# Mutations at the interface of a minibinder and a TetR family regulator

The target was a TetR family transcriptional regulator from Hyphomicrobiales.

Target sequence: MSPLCQPKITARDKILAAAVEISHENGAANLSLDAVAARAGVSKGGLLYHFPSKAALMRAMVETFVARVEADLEDTARNSGNLLSAFVSVTGEECAKPIPGAAGVLAAIAEDPDFLKPVKEFQRRLLDRLQAGAKSADDVLLIYLALEGLRSLRLFDLDVLSKEEQERALKAMRMRAKDCGYSYK

Starting binder sequence: MKKPAASIELLSIAIILKDELEKAEDNGDDEDDFSEEVLKIFDIIIKWFYSSGYTAKDFIELIK

All structures and binding effects described here were predicted by computation, and none was measured in a laboratory.

## The first helix and the loop that follows it

In round 1, changing the binder's alanine 14 to lysine was predicted to destabilize the complex greatly. Ala14, in the first helix, had rested against the target's Phe65, whereas the mutant could not be placed on the target reliably. A long, charged side chain probably fitted poorly where a methyl group had met an aromatic ring. The starting design remained the current lead.

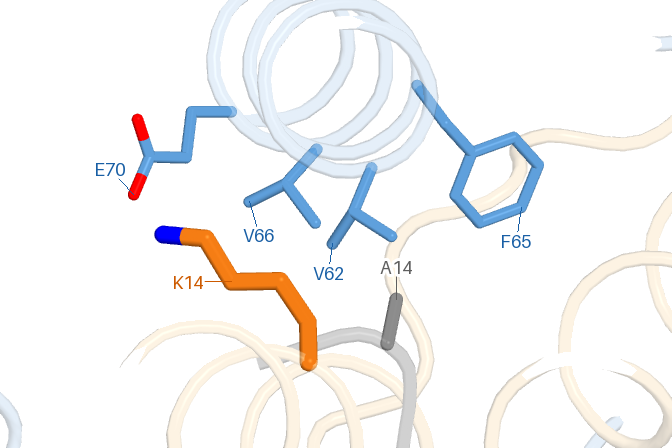
Binder alanine 14 (gray) to lysine (orange), with the target's Val62, Phe65, Val66 and Glu70 in blue. Here and below, any dashes link polar atoms that lie close in one sampled model; some don't hold up in repeat predictions, and the text doesn't count them.

Round 2 converted glutamate 31 to aspartate and left predicted stability about the same. This binder loop position had made no lasting contact, while the shorter aspartate touched the target's Lys54 and hydrogen-bonded to its backbone. The added contacts brought no clear benefit, and the mutation was not kept.

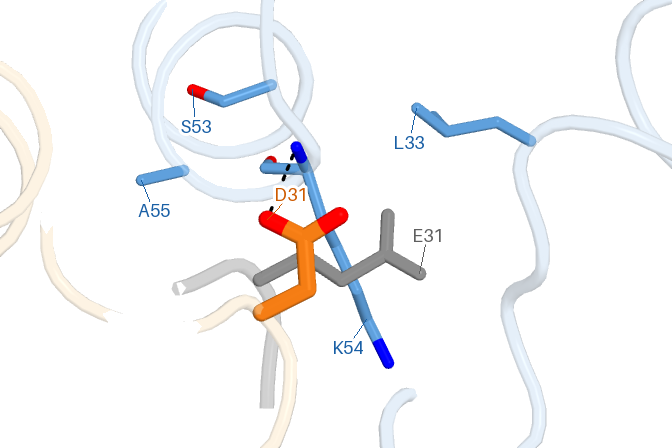
Binder glutamate 31 to aspartate, beside the target's Leu33, Ser53, Lys54 and Ala55.

Mutating lysine 18 to arginine in round 3 gave neither a predicted gain nor a loss. From the binder's first helix, lysine had lain against the target's Glu63, and arginine reached Arg59 as well. Both offered a long, positive side chain beside an acidic residue, which may have made them interchangeable. Lys18 stayed.

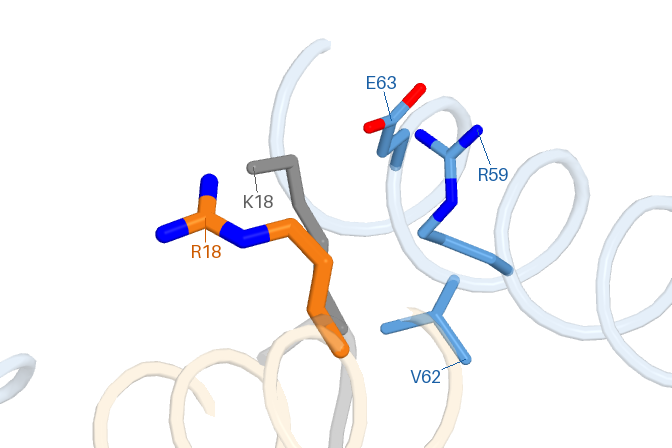
Binder lysine 18 to arginine, with the target's Arg59, Val62 and Glu63.

Round 4, glutamate 25 to aspartate in the same helix, was also predicted to be neutral. Glu25 had touched the target's Ala55, Ala56 and Arg59, forming a salt bridge with the arginine. Aspartate held none of these contacts, although a backbone hydrogen bond appeared between the binder's Leu21 and the target's Arg59. The salt bridge seemed dispensable, but the current lead was unchanged.

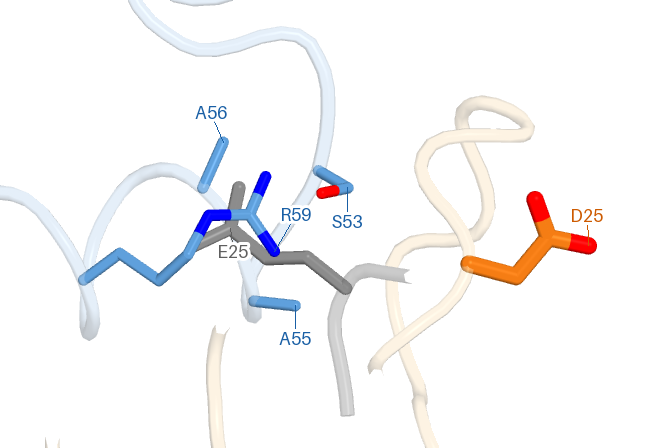
Binder glutamate 25 to aspartate, near the target's Ser53, Ala55, Ala56 and Arg59.

## Packing across the three helices

Round 5 changed phenylalanine 59 to tyrosine, in the binder's third helix, and was predicted to stabilize the complex. Phenylalanine had sat among the target's Leu16, Val20, Met61 and Thr64. Tyrosine exchanged the Leu16 contact for one with Phe65 and formed a hydrogen bond to the Met61 backbone. The site apparently suited a ring that could pack against nonpolar neighbors while offering a polar group to the main chain. This variant became the current lead.

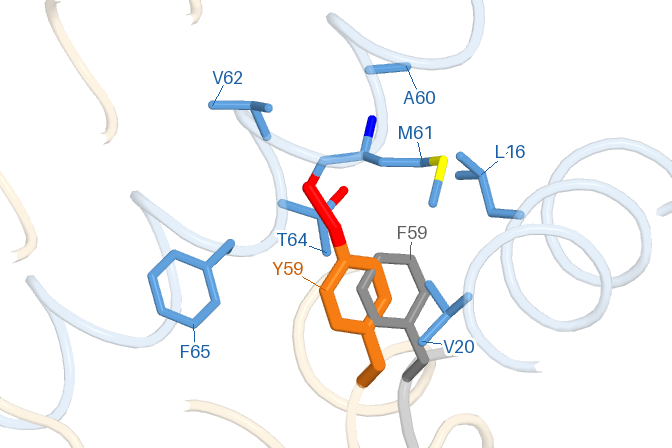
Binder phenylalanine 59 to tyrosine, among the target's Leu16, Val20, Met61, Thr64 and Phe65.

Round 6 combined leucine 10 to phenylalanine with tyrosine 50 to glutamine, and the result was a large predicted loss. In the first helix, Leu10 had touched the target's Phe65 and Ile99, but phenylalanine kept only Phe65. In the second, Tyr50 had covered the target's Val20 and His24, but glutamine kept only His24. Reduced hydrophobic packing at either site could have been responsible, and both mutations were discarded.

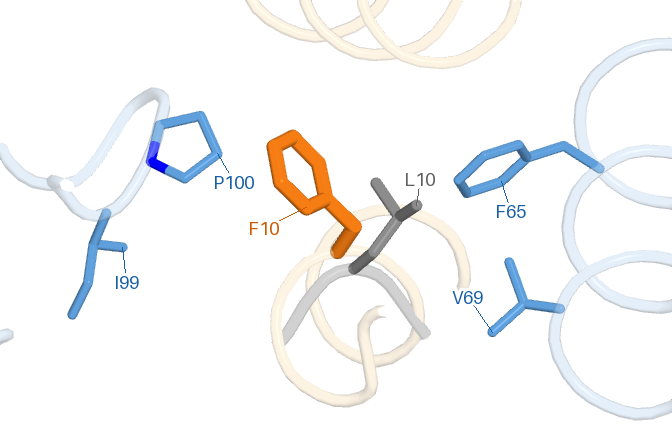
Binder leucine 10 to phenylalanine, with the target's Phe65, Val69, Ile99 and Pro100.

## Both ends of the first helix and the flanking loops

In round 7, alanine 5 to leucine and glutamate 22 to glutamine together produced a predicted gain. Leu5, in the binder's N-terminal loop, preserved a backbone hydrogen bond with the target's Asp72 and added nonpolar contact with Val69. In the first helix, Gln22 still lay against the target's Arg59 and now hydrogen-bonded to it, without placing a negative charge near the target's Glu63. This round alone could not apportion the benefit, and both mutations entered the current lead.

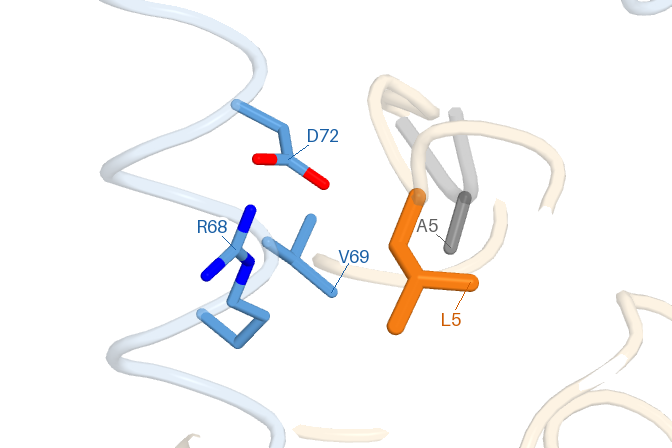
Binder alanine 5 to leucine, beside the target's Arg68, Val69 and Asp72.

Round 8 took glutamate 9 to threonine, with little effect on predicted stability. Early in the first helix, Glu9 had touched the target's Ile99 and Ala102 and formed a salt bridge with Arg154. Threonine gave these up, but kept the backbone hydrogen bond with the target's Glu94 and bonded to it through the side chain too. The changes may have offset each other, and Glu9 was retained.

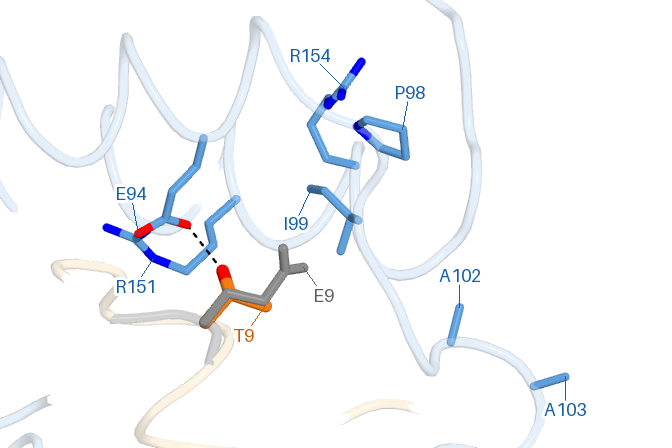
Binder glutamate 9 to threonine, with the target's Glu94, Ile99, Ala102, Arg151 and Arg154.

Returning glutamine 22 to glutamate in round 9 made no appreciable predicted difference. Glutamate remained against the target's Arg59 but lost the hydrogen bond. Because this variant still carried the binder's Leu5, the result suggested that the leucine had supplied most of the gain in round 7. The current lead kept Gln22.

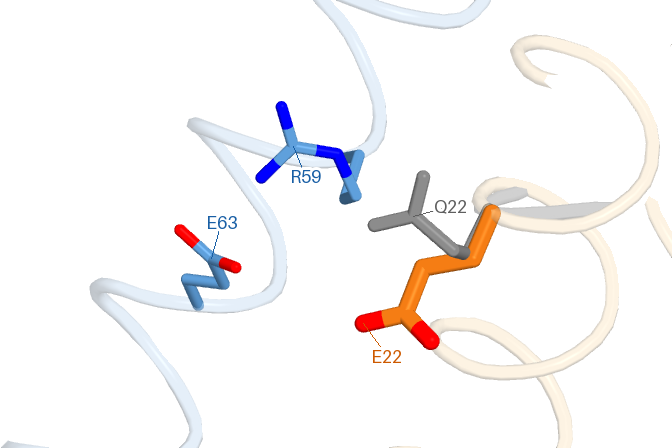
Binder glutamine 22 to glutamate, near the target's Arg59 and Glu63.

Round 10 paired proline 4 to tyrosine with glutamine 22 to aspartate and was predicted to destabilize the complex severely. In the N-terminal loop, tyrosine leaned on the target's Asp72, which proline had only grazed, while Asp22 lost the hydrogen bond and nearly all contact with the target's Arg59. Removing proline's rigidity or shortening residue 22 might each have been costly, but the effects were not separated. Neither mutation was adopted.

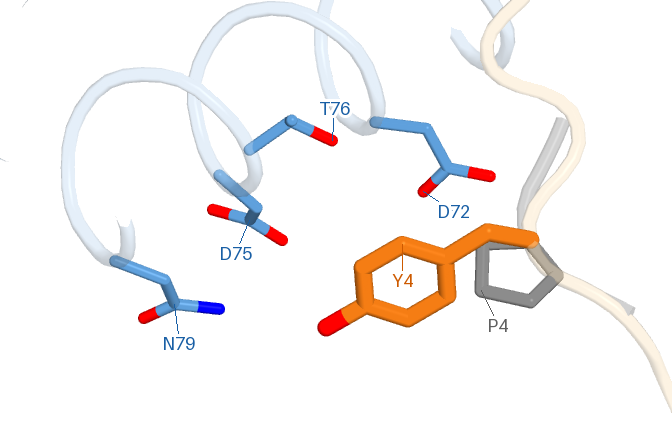
Binder proline 4 to tyrosine, with the target's Asp72, Asp75, Thr76 and Asn79.

In round 11, aspartate 30 to leucine brought a large predicted loss. Asp30, in the loop after the first helix, had merely brushed the target's Pro52 and Ser53, and no trustworthy arrangement of the mutant complex emerged. Such faint contacts did not explain the result, although aspartate may have supported the loop's own shape. It was left in place.

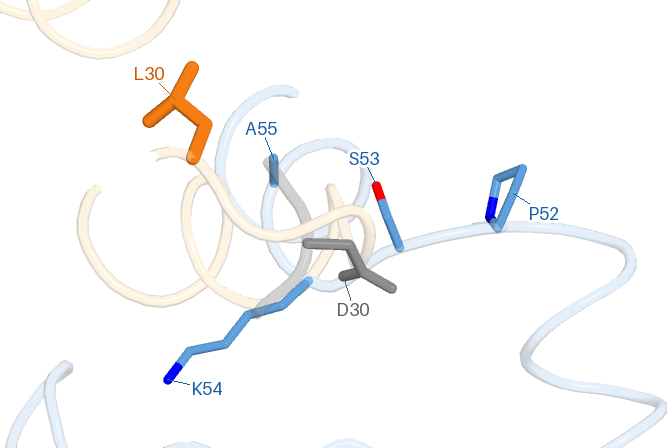
Binder aspartate 30 to leucine, overlaid on the earlier design's pose, with the target's Pro52, Ser53, Lys54 and Ala55.

## The second and third helices and the loop before them

Round 12 introduced aspartate 43 to threonine and leucine 62 to phenylalanine, leaving predicted stability essentially unchanged. In the second helix, Asp43 had hydrogen-bonded to the backbone of the target's Ala28, which threonine scarcely reached. In the third, Phe62 lay against the target's Arg68 as leucine had. Either both mutations were tolerated or their effects cancelled, and neither was carried forward.

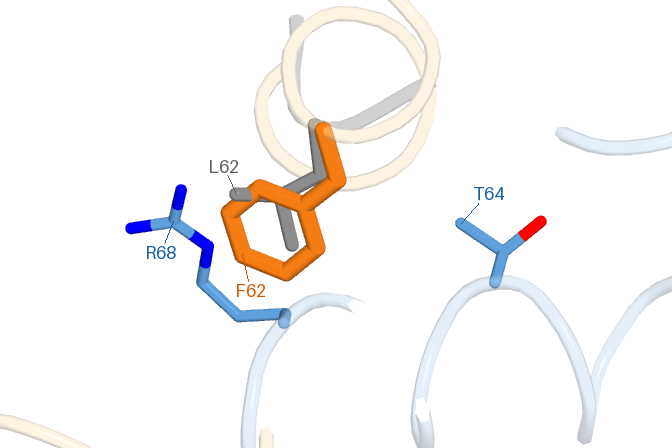
Binder leucine 62 to phenylalanine, beside the target's Thr64 and Arg68.

Aspartate 43 to valine, in round 13, was predicted to destabilize the complex strongly. Valine replaced the hydrogen bond to the target's Ala28 with simple packing, and the binder's Leu5 lost its contacts with the target's Val69 and Asp72. Since the similarly shaped threonine had also lacked the bond, its absence was an incomplete explanation. The site may have preferred a polar side chain, or the binder's Phe62 may have masked a cost in round 12. Asp43 was retained.

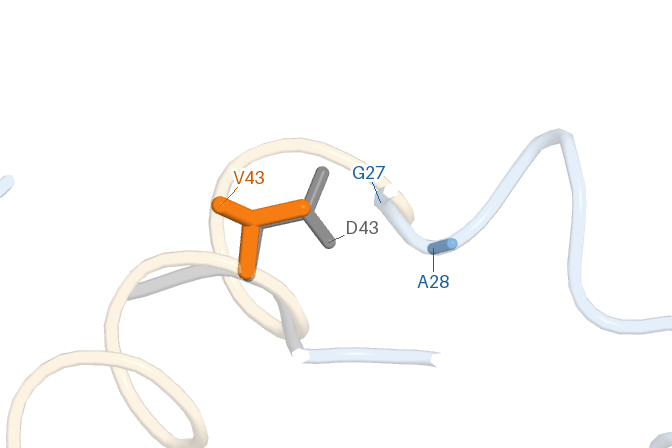
Binder aspartate 43 to valine, with the target's Gly27 and Ala28.

Round 14 repeated glutamate 31 to aspartate, which now gave a predicted gain and joined the current lead. Where glutamate had lacked a stable partner, aspartate touched the target's Ser53 and Lys54 and hydrogen-bonded to the Lys54 backbone. The binder's Glu9 also regained a salt bridge with the target's Arg151, though that had accompanied the loss in round 10 too. Locally, only the Ser53 contact distinguished this result from round 2, so the contacts did not fully explain the difference. The benefit may have depended on the intervening mutations.

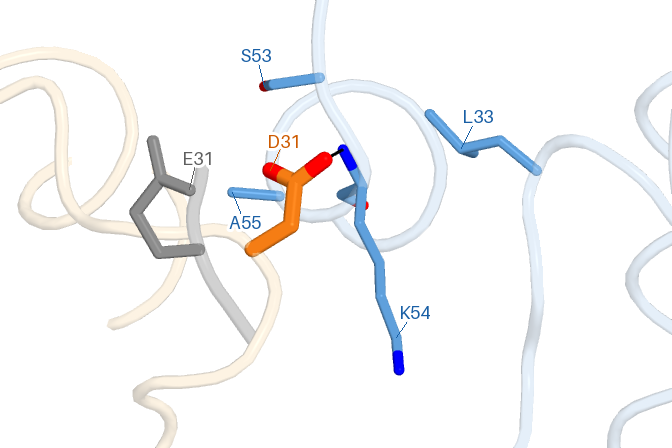
Binder glutamate 31 to aspartate, with the target's Leu33, Ser53, Lys54 and Ala55.

In round 15, changing tyrosine 59 to histidine led to a predicted loss. Histidine kept the hydrogen bond to the backbone of the target's Met61, but lacked tyrosine's contact with Phe65 and the hydrogen bond to Thr64 seen in the current lead. Phenylalanine had not reached Phe65 either, so tyrosine's advantage probably involved its length as well as its polarity. Tyr59 stayed.

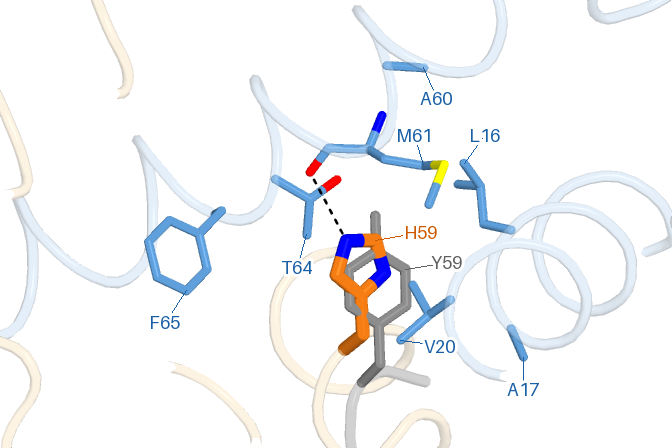
Binder tyrosine 59 to histidine, among the target's Leu16, Val20, Met61, Thr64 and Phe65.

## The interface as a whole

The best design came from round 14 and carried alanine 5 to leucine, glutamate 22 to glutamine, glutamate 31 to aspartate and phenylalanine 59 to tyrosine. It showed a large predicted gain over the starting design, and its interface was modelled with confidence.

Final binder sequence: MKKPLASIELLSIAIILKDELQKAEDNGDDDDDFSEEVLKIFDIIIKWFYSSGYTAKDYIELIK

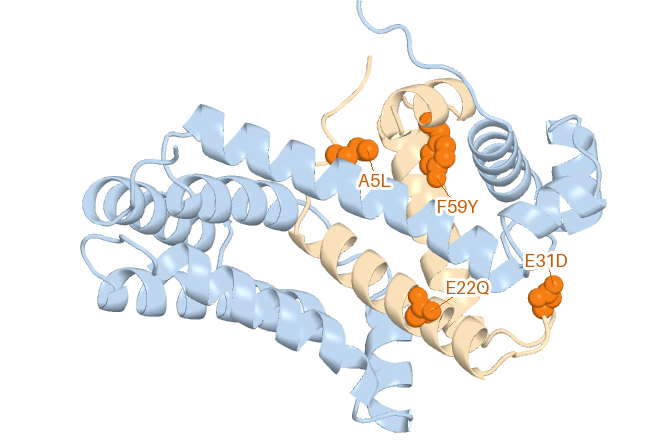
The final complex, with the target in pale blue, the binder in pale orange and side chains that differ from the start as orange spheres.

The predictions favored a broad hydrophobic interface, much of which was never mutated. The binder's Ile8, Leu11, Ile15 and Ile16 covered a target surface including Val69, Phe87, Val119 and Phe122, while its Phe42, Ile45, Ile46 and Phe49 gathered around the target's Met58, Met61, Val62 and Phe65. Among the binder positions tested, the predictions preferred tyrosine at 59 for combined packing and hydrogen bonding, probably the larger nonpolar leucine at 5, and, in the later background, a short aspartate at 31 beside the target's Lys54 backbone. Polar exchanges made singly at binder positions 9, 18, 22 and 25 mattered little, even when they removed a salt bridge.

The predictions disfavored lysine in place of the binder's small Ala14, histidine at 59, and hydrophobic replacements for Asp30 or Asp43. They also argued for keeping Pro4, Leu10 and Tyr50 and avoiding aspartate at 22, although that evidence came only from paired mutations.